Changing a nanobody against a DUF1330 domain-containing protein

The target is a DUF1330 domain-containing protein from unclassified Paracoccaceae: MRGVLMKKAYGIVVYESILDEAKLEAYVELAPKAFDKYGAKFLTRGYPSVLKENARNERTVVVEFPSVEQAEAFYESDEYQLALEALGDGAVRSYKICEAF

The starting nanobody, numbered sequentially along its chain: QVQLVESGGGSVQAGGSLRLSCAASGSTSFIEAYGWFRQAPGKEREGVAALNLLNGKTYYANSVKGRFTVSLDNAKNTVYLQMNSLKPEDTALYYCAAVLRLKGDLLSPSTYKYWGQGTQVTVSA

Co-folded model of the target and the binder:
């Protein structure tokens, strides 16, 4: 099988609001372990430099994974689920996984 | 989850230079800021220099502006503090600090969660 290339995938996380700072902090302390395990590479993280249309001035994250399979395995991993449990209802956000062209 | 190890401290005459290093390991991809702090005997820990990784800006205490420069080598996960024109009042234990979610003043110790054990800088008259 010649040159089978796995397409990269992007976890895209857009925060709408932070409801509990302590829960978000607990998530931040736990999440790195999971990201490191699954080959994650942050492409952007933080507050937007420019806002257009209905965008909120809230944190936006784009993280690259080696494949859609790895991106989904990361989300479902015991390590990341533990971080999500700590986050609880501390934030409102959307999380999407998009495959690269 | 981040470990920080400082090195490069030592003794130097006034007017001299030293370069401090801070090697970061662990979950370094999450770091949003690094800070350099110092504490002299009998004094409180004070912010010296900081680097905001989200926007690339650097920050300095007034007492060190123009003499100290903070920089980062991403490939080595190492933060440097170049100290020129050293004065006896720069004598202190120097600490490297890091935080995963930047919130607040970059020169405040309370902004940072991870700390190294420190490296001594002694400047003789």
């Amino acid at each position: 099988m010649r040159g089978v290339l796995m397409k990269k995938a992007y976890g895209i996380v857009v925060y709408e609001s932070i409801l509990d700072e302590a829960k978000l902090e607990a998530y931040v302390e736990l999440a790195p372990k999971a990201f490191d395990k699954y080959g994650a590479k942050f492409l952007t993280r933080g507050y937007p430099s420019v806002l257009k249309e209905n965008a909120r001035n809230e944190r936006t994250v784009v993280v690259e994974f080696p494949s859609v399979e790895q991106a989904e395995a990361f989300y479902e991993s015991d390590e990341y689920q533990l971080a999500l449990e700590a986050l609880g209802d501390g934030a409102v956000r959307s999380y999407k996984i998009c495959e690269a062209f | 989850q981040v470990q920080l190890v400082e090195s490069g401290g030592g003794s130097v005459q006034a007017g001299g230079s030293l370069r401090l290093s801070c090697a970061a390991s662990g979950s370094t991809s999450f770091i949003e800021a690094y800070g350099w702090f110092r504490q002299a005997p009998g004094k409180e820990r004070e912010g010296v220099a900081a680097l905001n990784l989200l926007n690339g800006k650097t920050y300095y205490a007034n007492s060190v502006k123009g003499r100290f420069t903070v920089s980062l080598d991403n490939a080595k996960n190492t933060v440097y503090l170049q100290m020129n024109s050293l004065k006896p009042e720069d004598t202190a234990l120097y600490y490297c600090a890091a935080v995963l979610r930047l919130k607040g003043d970059l020169l405040s110790p309370s902004t940072y969660k991870y700390w190294g054990q420190g490296t001594q800088v002694t400047v003789s008259a």

All structures and effects on binding here are computed predictions, untested by experiment.

Step 1. In the starting binder, S27 in CDR1 rests against target P32, and L100 in CDR3 against target V28. Does S27F/L100Y strengthen the binder's hold?

Prediction: Yes, it strengthens binding. F27 covers target P32, K33 and D36, while Y100 touches both V28 and P32. Two aromatic rings probably bury more of this helix, though their contributions cannot be separated. This variant becomes the parent, the best design so far, on which further changes are made.

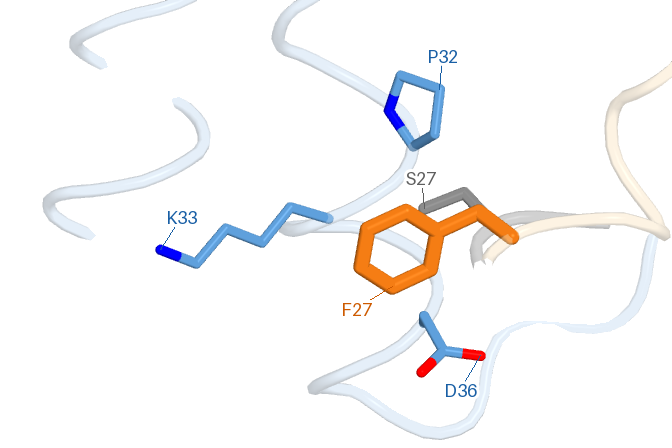
S27F beside target P32, K33 and D36, with the old side chain gray, the new one orange and target residues blue. These views use one predicted model apiece and draw its polar contacts as dashes; the discussion ignores those that don't recur across predictions.

Step 2. Binder R101 in CDR3 forms salt bridges with target E21 and E25 and lies against L24 and V28. Would R101Y be preferred over the parent?

Prediction: Yes, it binds better and becomes the parent. Y101 hydrogen-bonds to target E21 and lies along E21, L24 and E25. Binder S29 gains contact with target F42, and binder F30 with V28 and A31, although F30 gives up D36 and its backbone hydrogen bond to R45. A ring with a polar tip may be worth more here than exposed salt bridges.

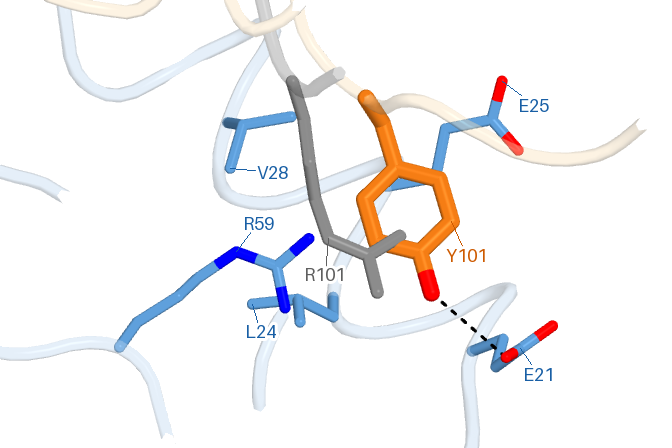
R101Y with target E21, L24, E25, V28 and R59.

Step 3. Binder S29 in CDR1 touches target F42. Binder L54 in CDR2 sits against target Y47 and R59, with a backbone-to-backbone hydrogen bond to Y47. What does S29F/L54W do to the interaction?

Prediction: It loosens the interaction greatly, and the parent stays. No reliable bound arrangement emerges. Either large ring could crowd its site, but that is only an inference.

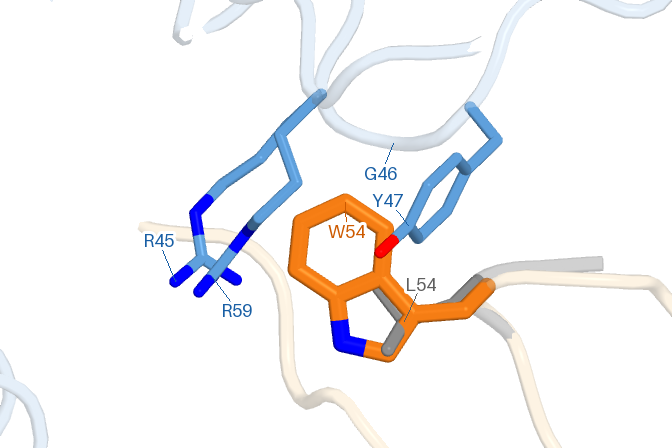
L54W with target R45, G46, Y47 and R59.

Step 4. Binder F27 now lies against target P32, F35, D36 and F42, while binder Y101 holds E21, L24 and E25. Say we introduce F27L/Y101P: gain, loss, or no real change in binding?

Prediction: A large loss, so the parent is kept. The binder cannot be placed with confidence. Both aromatic rings are gone, and proline, which restricts the backbone, may also distort CDR3.

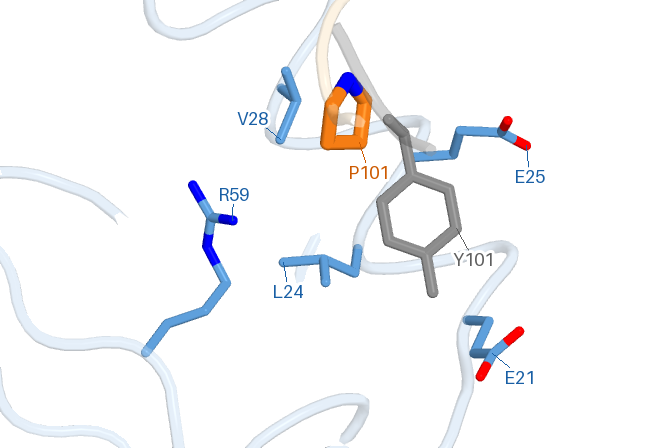
Y101P with target E21, L24, E25, V28 and R59.

Step 5. Binder F27 reaches target F35 and F42 as well as P32 and D36, and binder L54 meets Y47 and R59. Does F27L/L54I strengthen the hold?

Prediction: No, binding gets much weaker, and both changes are dropped. L27 touches target P32, K33 and D36 but neither phenylalanine. I54 touches target G46 and Y47, without R59 or the backbone bond. Binder F30 and Y100 also leave target V28. Staying hydrophobic is apparently not enough when the shapes change.

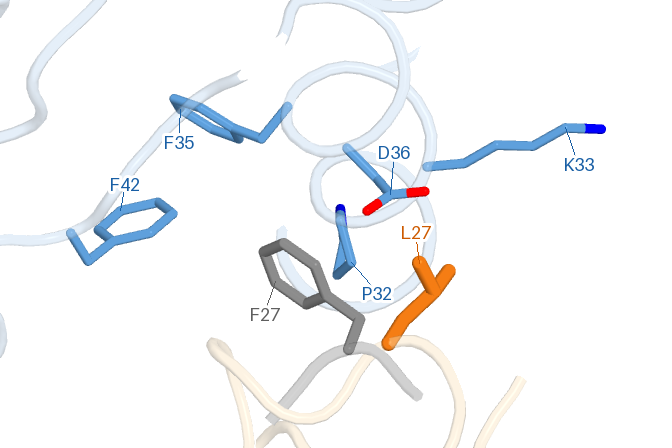
F27L with target P32, K33, F35, D36 and F42.

Step 6. Binder S29 contacts target F42, and binder L54 bonds to the backbone of target Y47 while leaning on R59. Would S29T/L54I be preferred over the parent?

Prediction: No, the parent binds far better. T29 still touches target F42, but I54 keeps only its packing against Y47. Isoleucine branches right beside the backbone, which may hinder the close approach that leucine allows. The extra methyl group of T29 could also contribute.

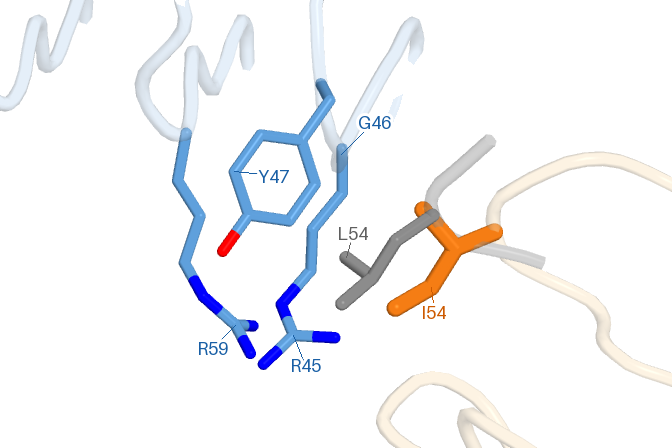
L54I with target R45, G46, Y47 and R59.

Step 7. The same two binder residues, S29 against target F42 and L54 against Y47 and R59, become S29K/L54A. What happens to the interaction?

Prediction: It loosens considerably, leaving the parent in place. K29 only grazes target A40, and A54 makes faint contact with G46 and Y47. Alanine is probably too short to fill its site, and a long, charged lysine may fit poorly beside target F42.

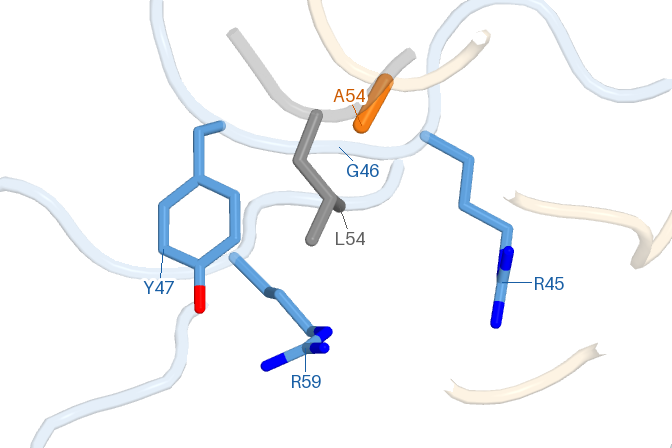
L54A with target R45, G46, Y47 and R59.

Step 8. Binder Y101 hydrogen-bonds to target E21 and rests along L24 and E25. Say we make Y101I alone: gain, loss, or no real change?

Prediction: A large loss, and tyrosine stays. I101 contacts target L24, V28 and R59 but cannot hydrogen-bond to E21 through its side chain. New contacts form elsewhere, while binder F27, S29 and F30 each lose one. The position seems to need more than a hydrophobic group.

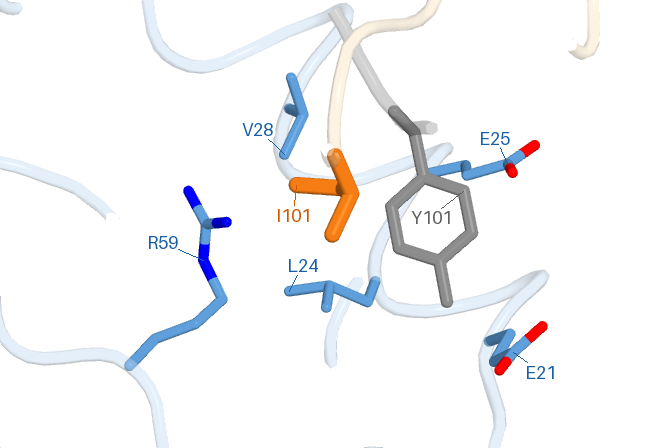
Y101I with target E21, L24, E25, V28 and R59.

Step 9. Binder F30 in CDR1 nestles among target V28, A31, P32, F35, F42 and R45, and binder L54 lies on Y47 and R59. Does F30Y/L54M strengthen the hold?

Prediction: No, binding stays roughly where it was, and the parent is retained. Y30 keeps the same neighbors and adds a backbone hydrogen bond to target R45. M54 preserves leucine's contacts and adds G46. These gains may be offset by losses elsewhere, including binder Y114's hydrogen bond to target E29.

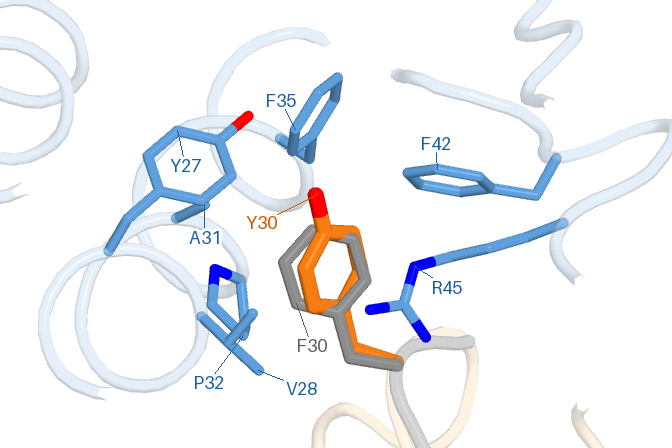
F30Y with target Y27, V28, A31, P32, F35, F42 and R45.

Step 10. Binder F30 fills the largely hydrophobic patch around target F35 and F42, while binder L53 in CDR2 has no lasting target contact. Would F30M/L53M be preferred over the parent?

Prediction: Yes, it binds better and is the new parent. M30 keeps all of phenylalanine's neighbors and makes the backbone hydrogen bond to target R45, which M53 just brushes. Binder K103 gains target E25, though Y100 slips off V28 and E29. Flexible methionine may settle into the patch more comfortably, but neither change is tried alone, and Y30 forms the same bond without an overall gain.

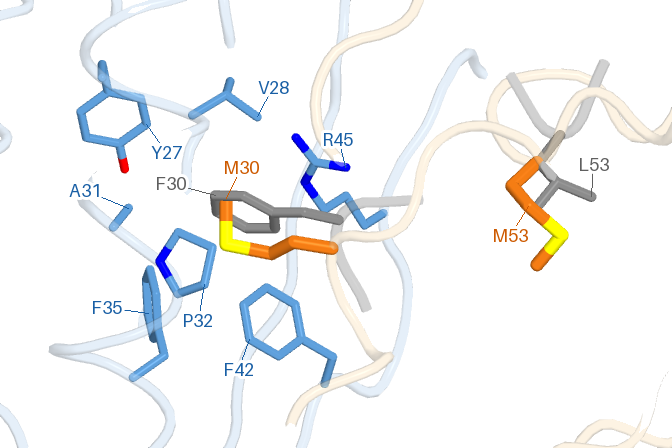
F30M/L53M with target Y27, V28, A31, P32, F35, F42 and R45.

Step 11. Binder M30 spans the patch from target V28 to R45, and binder Y100 rests on target P32. What does M30I/Y100V do to the interaction?

Prediction: It loosens the interaction sharply, so the parent stands. No dependable complex is found. Both replacements branch near the backbone and have less reach, which may leave the target's helix poorly covered.

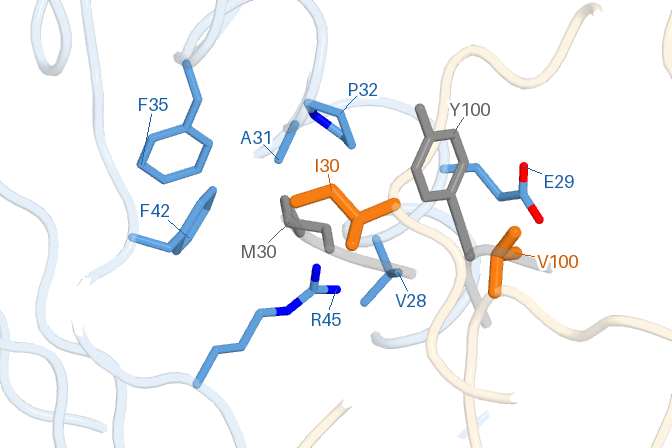
M30I/Y100V with target V28, E29, A31, P32, F35, F42 and R45.

Step 12. Binder Y100 touches target P32, while binder Y101 bonds to E21 and covers L24, E25 and V28. Say we introduce Y100H/Y101K: gain, loss, or no real change?

Prediction: A large loss, and neither change is kept. The binder's position on the target is uncertain, so contacts offer no explanation. Lysine might seem suited to the nearby glutamates, but any attraction appears not to make up for losing both tyrosines.

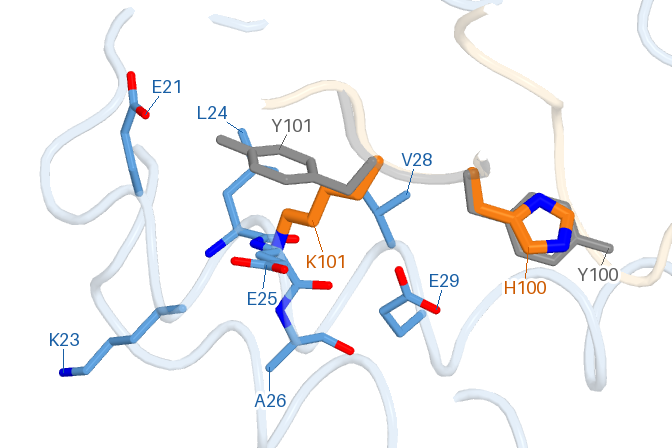
Y100H/Y101K laid onto the parent's pose, with target E21, K23, L24, E25, A26, V28 and E29.

Step 13. Binder F27 contacts target P32, F35, D36 and F42, and binder Y100 shares P32. Does F27Y/Y100T strengthen the hold?

Prediction: No, binding gets weaker, and the parent remains. Y27 touches only target K33 and D36, and T100 merely skims V28 and E29, so neither covers P32. The added hydroxyl may draw the ring toward polar neighbors, while threonine probably lacks the necessary reach.

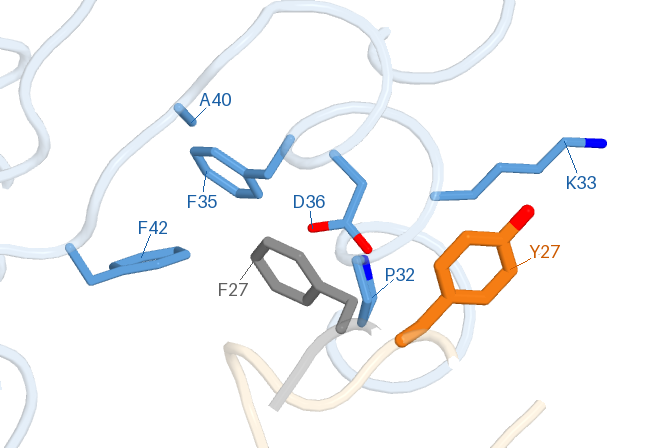
F27Y with target P32, K33, F35, D36, A40 and F42.

Step 14. Binder L54 lies against target G46, Y47 and R59, and binder K113 in CDR3 forms a salt bridge with target E29. Would L54V/K113S be preferred over the parent?

Prediction: No, the parent binds much better. V54 keeps the backbone bond and its contacts with target Y47 and R59 but misses G46. S113 has no consistent partner. The lost salt bridge is a plausible cause, though valine's smaller size may share in it.

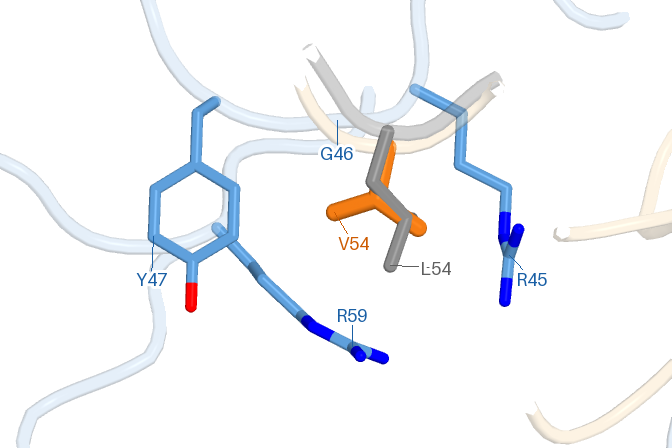
L54V with target R45, G46, Y47 and R59.

Step 15. Binder S29 sits against target F42. What does S29L alone do to the interaction?

Prediction: It loosens the interaction severely, and serine stays. No trustworthy docked structure results. With just one change, the loss belongs to this position, where there may be little room, or where CDR1 may need serine to hold its shape. That fits the losses in pairs containing S29F, S29T or S29K.

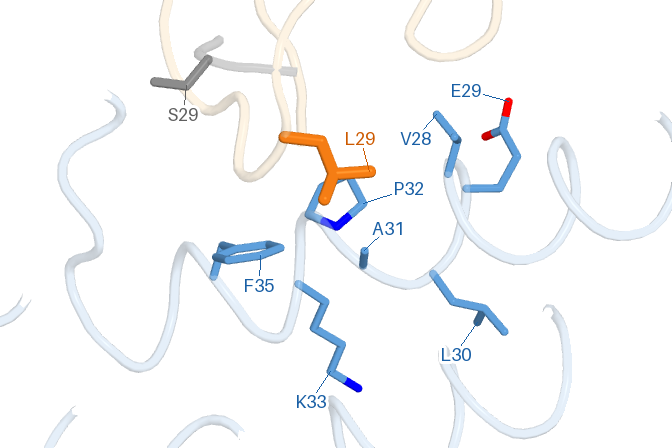
S29L laid onto the parent's pose, with target V28, E29, L30, A31, P32, K33 and F35.

Step 16. Binder Y101 donates a hydrogen bond to target E21 and lies over L24, E25 and V28. Say we make Y101D: gain, loss, or no real change?

Prediction: A large loss, so the parent holds. The binder shifts, with D101 touching target L24, hydrogen-bonding to Y47 and forming a salt bridge with R59. Binder F27 leaves target F35, D36 and F42. The negative charge is probably repelled by the target's glutamates and drawn to its arginine, at the expense of CDR1's fit.

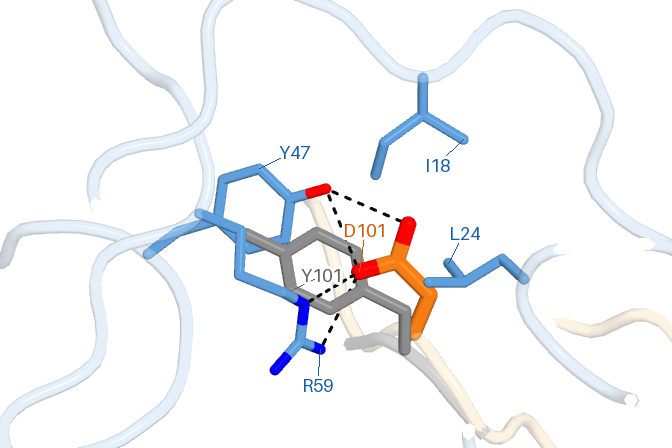
Y101D with the parent laid onto the new pose, beside target I18, L24, Y47 and R59.

Step 17. Binder M30 occupies the patch around target F35 and F42 and bonds to R45 through its backbone, while binder Y100 touches P32. Does M30S/Y100L strengthen the hold?

Prediction: No, binding gets far weaker, and the changes are discarded. The binder sits differently, with S30 touching only target P32 and L100 only V28. Binder F27 and S29 both leave target F42. Serine likely leaves the patch unfilled, although the change at 100 may matter too.

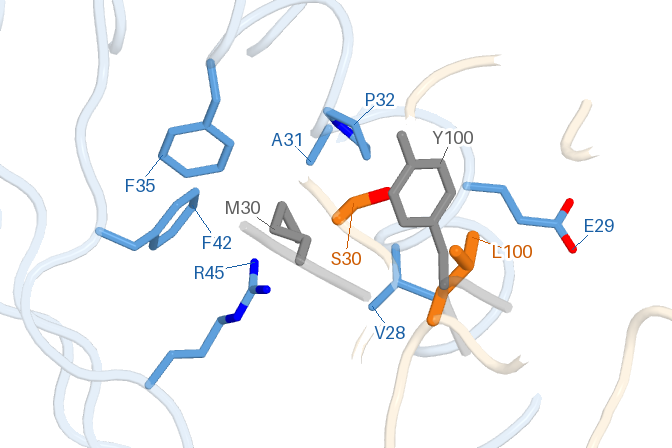
M30S/Y100L with target V28, E29, A31, P32, F35, F42 and R45.

Step 18. Binder Y101 holds target E21, L24, E25 and V28, and binder K113 pairs with target E29. Would Y101Q/K113V be preferred over the parent?

Prediction: No, the parent binds far better. The pose moves, Q101 touches only target R59, and V113 finds no regular contact. Binder F27 again loses target F35 and F42. Removing two CDR3 attachments to the helix may unseat CDR1 as well.

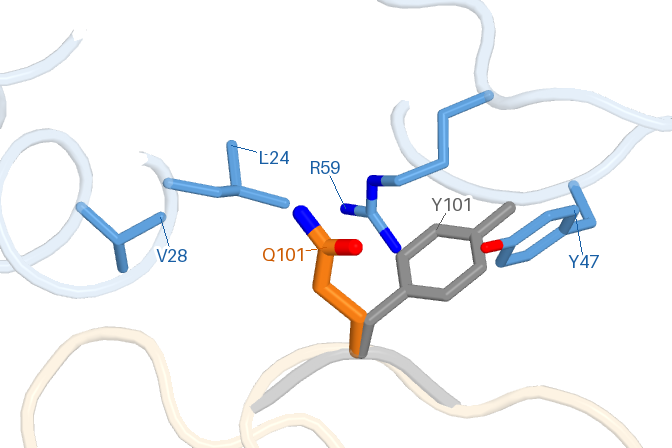
Y101Q with the parent laid onto the new pose, beside target L24, V28, Y47 and R59.

Step 19. Binder Y101 bonds to target E21 and covers L24, E25 and V28. What does Y101R, which restores the starting residue, do to the interaction?

Prediction: It loosens the interaction greatly, and the parent is kept. R101 recovers its salt bridges to target E21 and E25 and touches L24 and V28. However, binder F27 loses target F35 and F42, and binder S29 trades F42 for a hydrogen bond to D36. Tyrosine's advantage may lie partly in how it lets CDR1 sit.

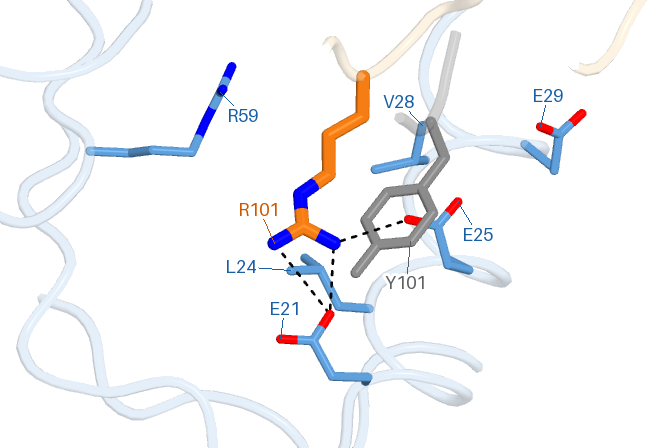
Y101R with target E21, L24, E25, V28, E29 and R59.

The best design overall comes from step 10 and carries S27F/F30M/L53M/L100Y/R101Y. It is predicted to bind far better than the start, with a confidently modeled interface.

Its sequence: QVQLVESGGGSVQAGGSLRLSCAASGFTSMIEAYGWFRQAPGKEREGVAALNMLNGKTYYANSVKGRFTVSLDNAKNTVYLQMNSLKPEDTALYYCAAVYYLKGDLLSPSTYKYWGQGTQVTVSA

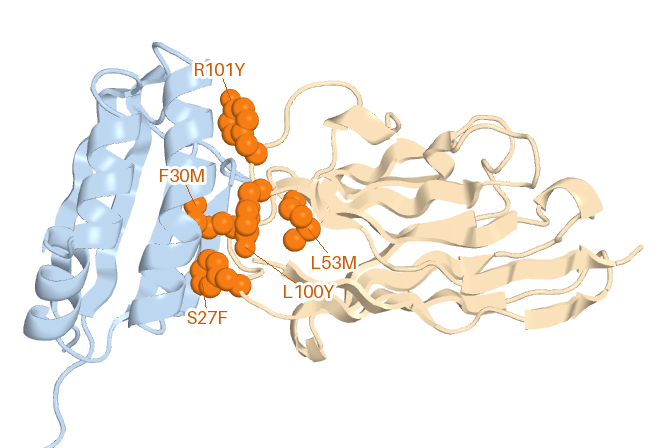
The final complex, with the target pale blue, the binder pale orange and side chains that differ from the start as orange spheres.

What does this target want from a binder? The predictions favor hydrophobic coverage of target V28, A31, P32, F35 and F42, supplied by phenylalanine at binder position 27 and methionine at 30, where an aromatic ring also fits. Between them, they favor a small serine at 29. In CDR3 they favor tyrosine at 100 over target P32 and, most clearly, tyrosine at 101, which combines helix coverage with a hydrogen bond to target E21.

At binder position 54, leucine or possibly methionine suits target G46, Y47 and R59. The modeled interface also keeps salt bridges from binder E32 to target R45 and R59, from binder K103 to target E25, and from binder K113 to target E29, though none is tested in isolation. The role of binder M53 is unresolved.

The predictions argue most directly against leucine at binder position 29 and against isoleucine, aspartate or arginine at 101. Evidence from paired changes also discourages other larger residues at 29, a small or beta-branched residue at 30 or 54, tryptophan at 54, and replacing F27, Y100 or K113. Above all, they disfavor gaining a salt bridge at the cost of CDR1's fit against target F35 and F42.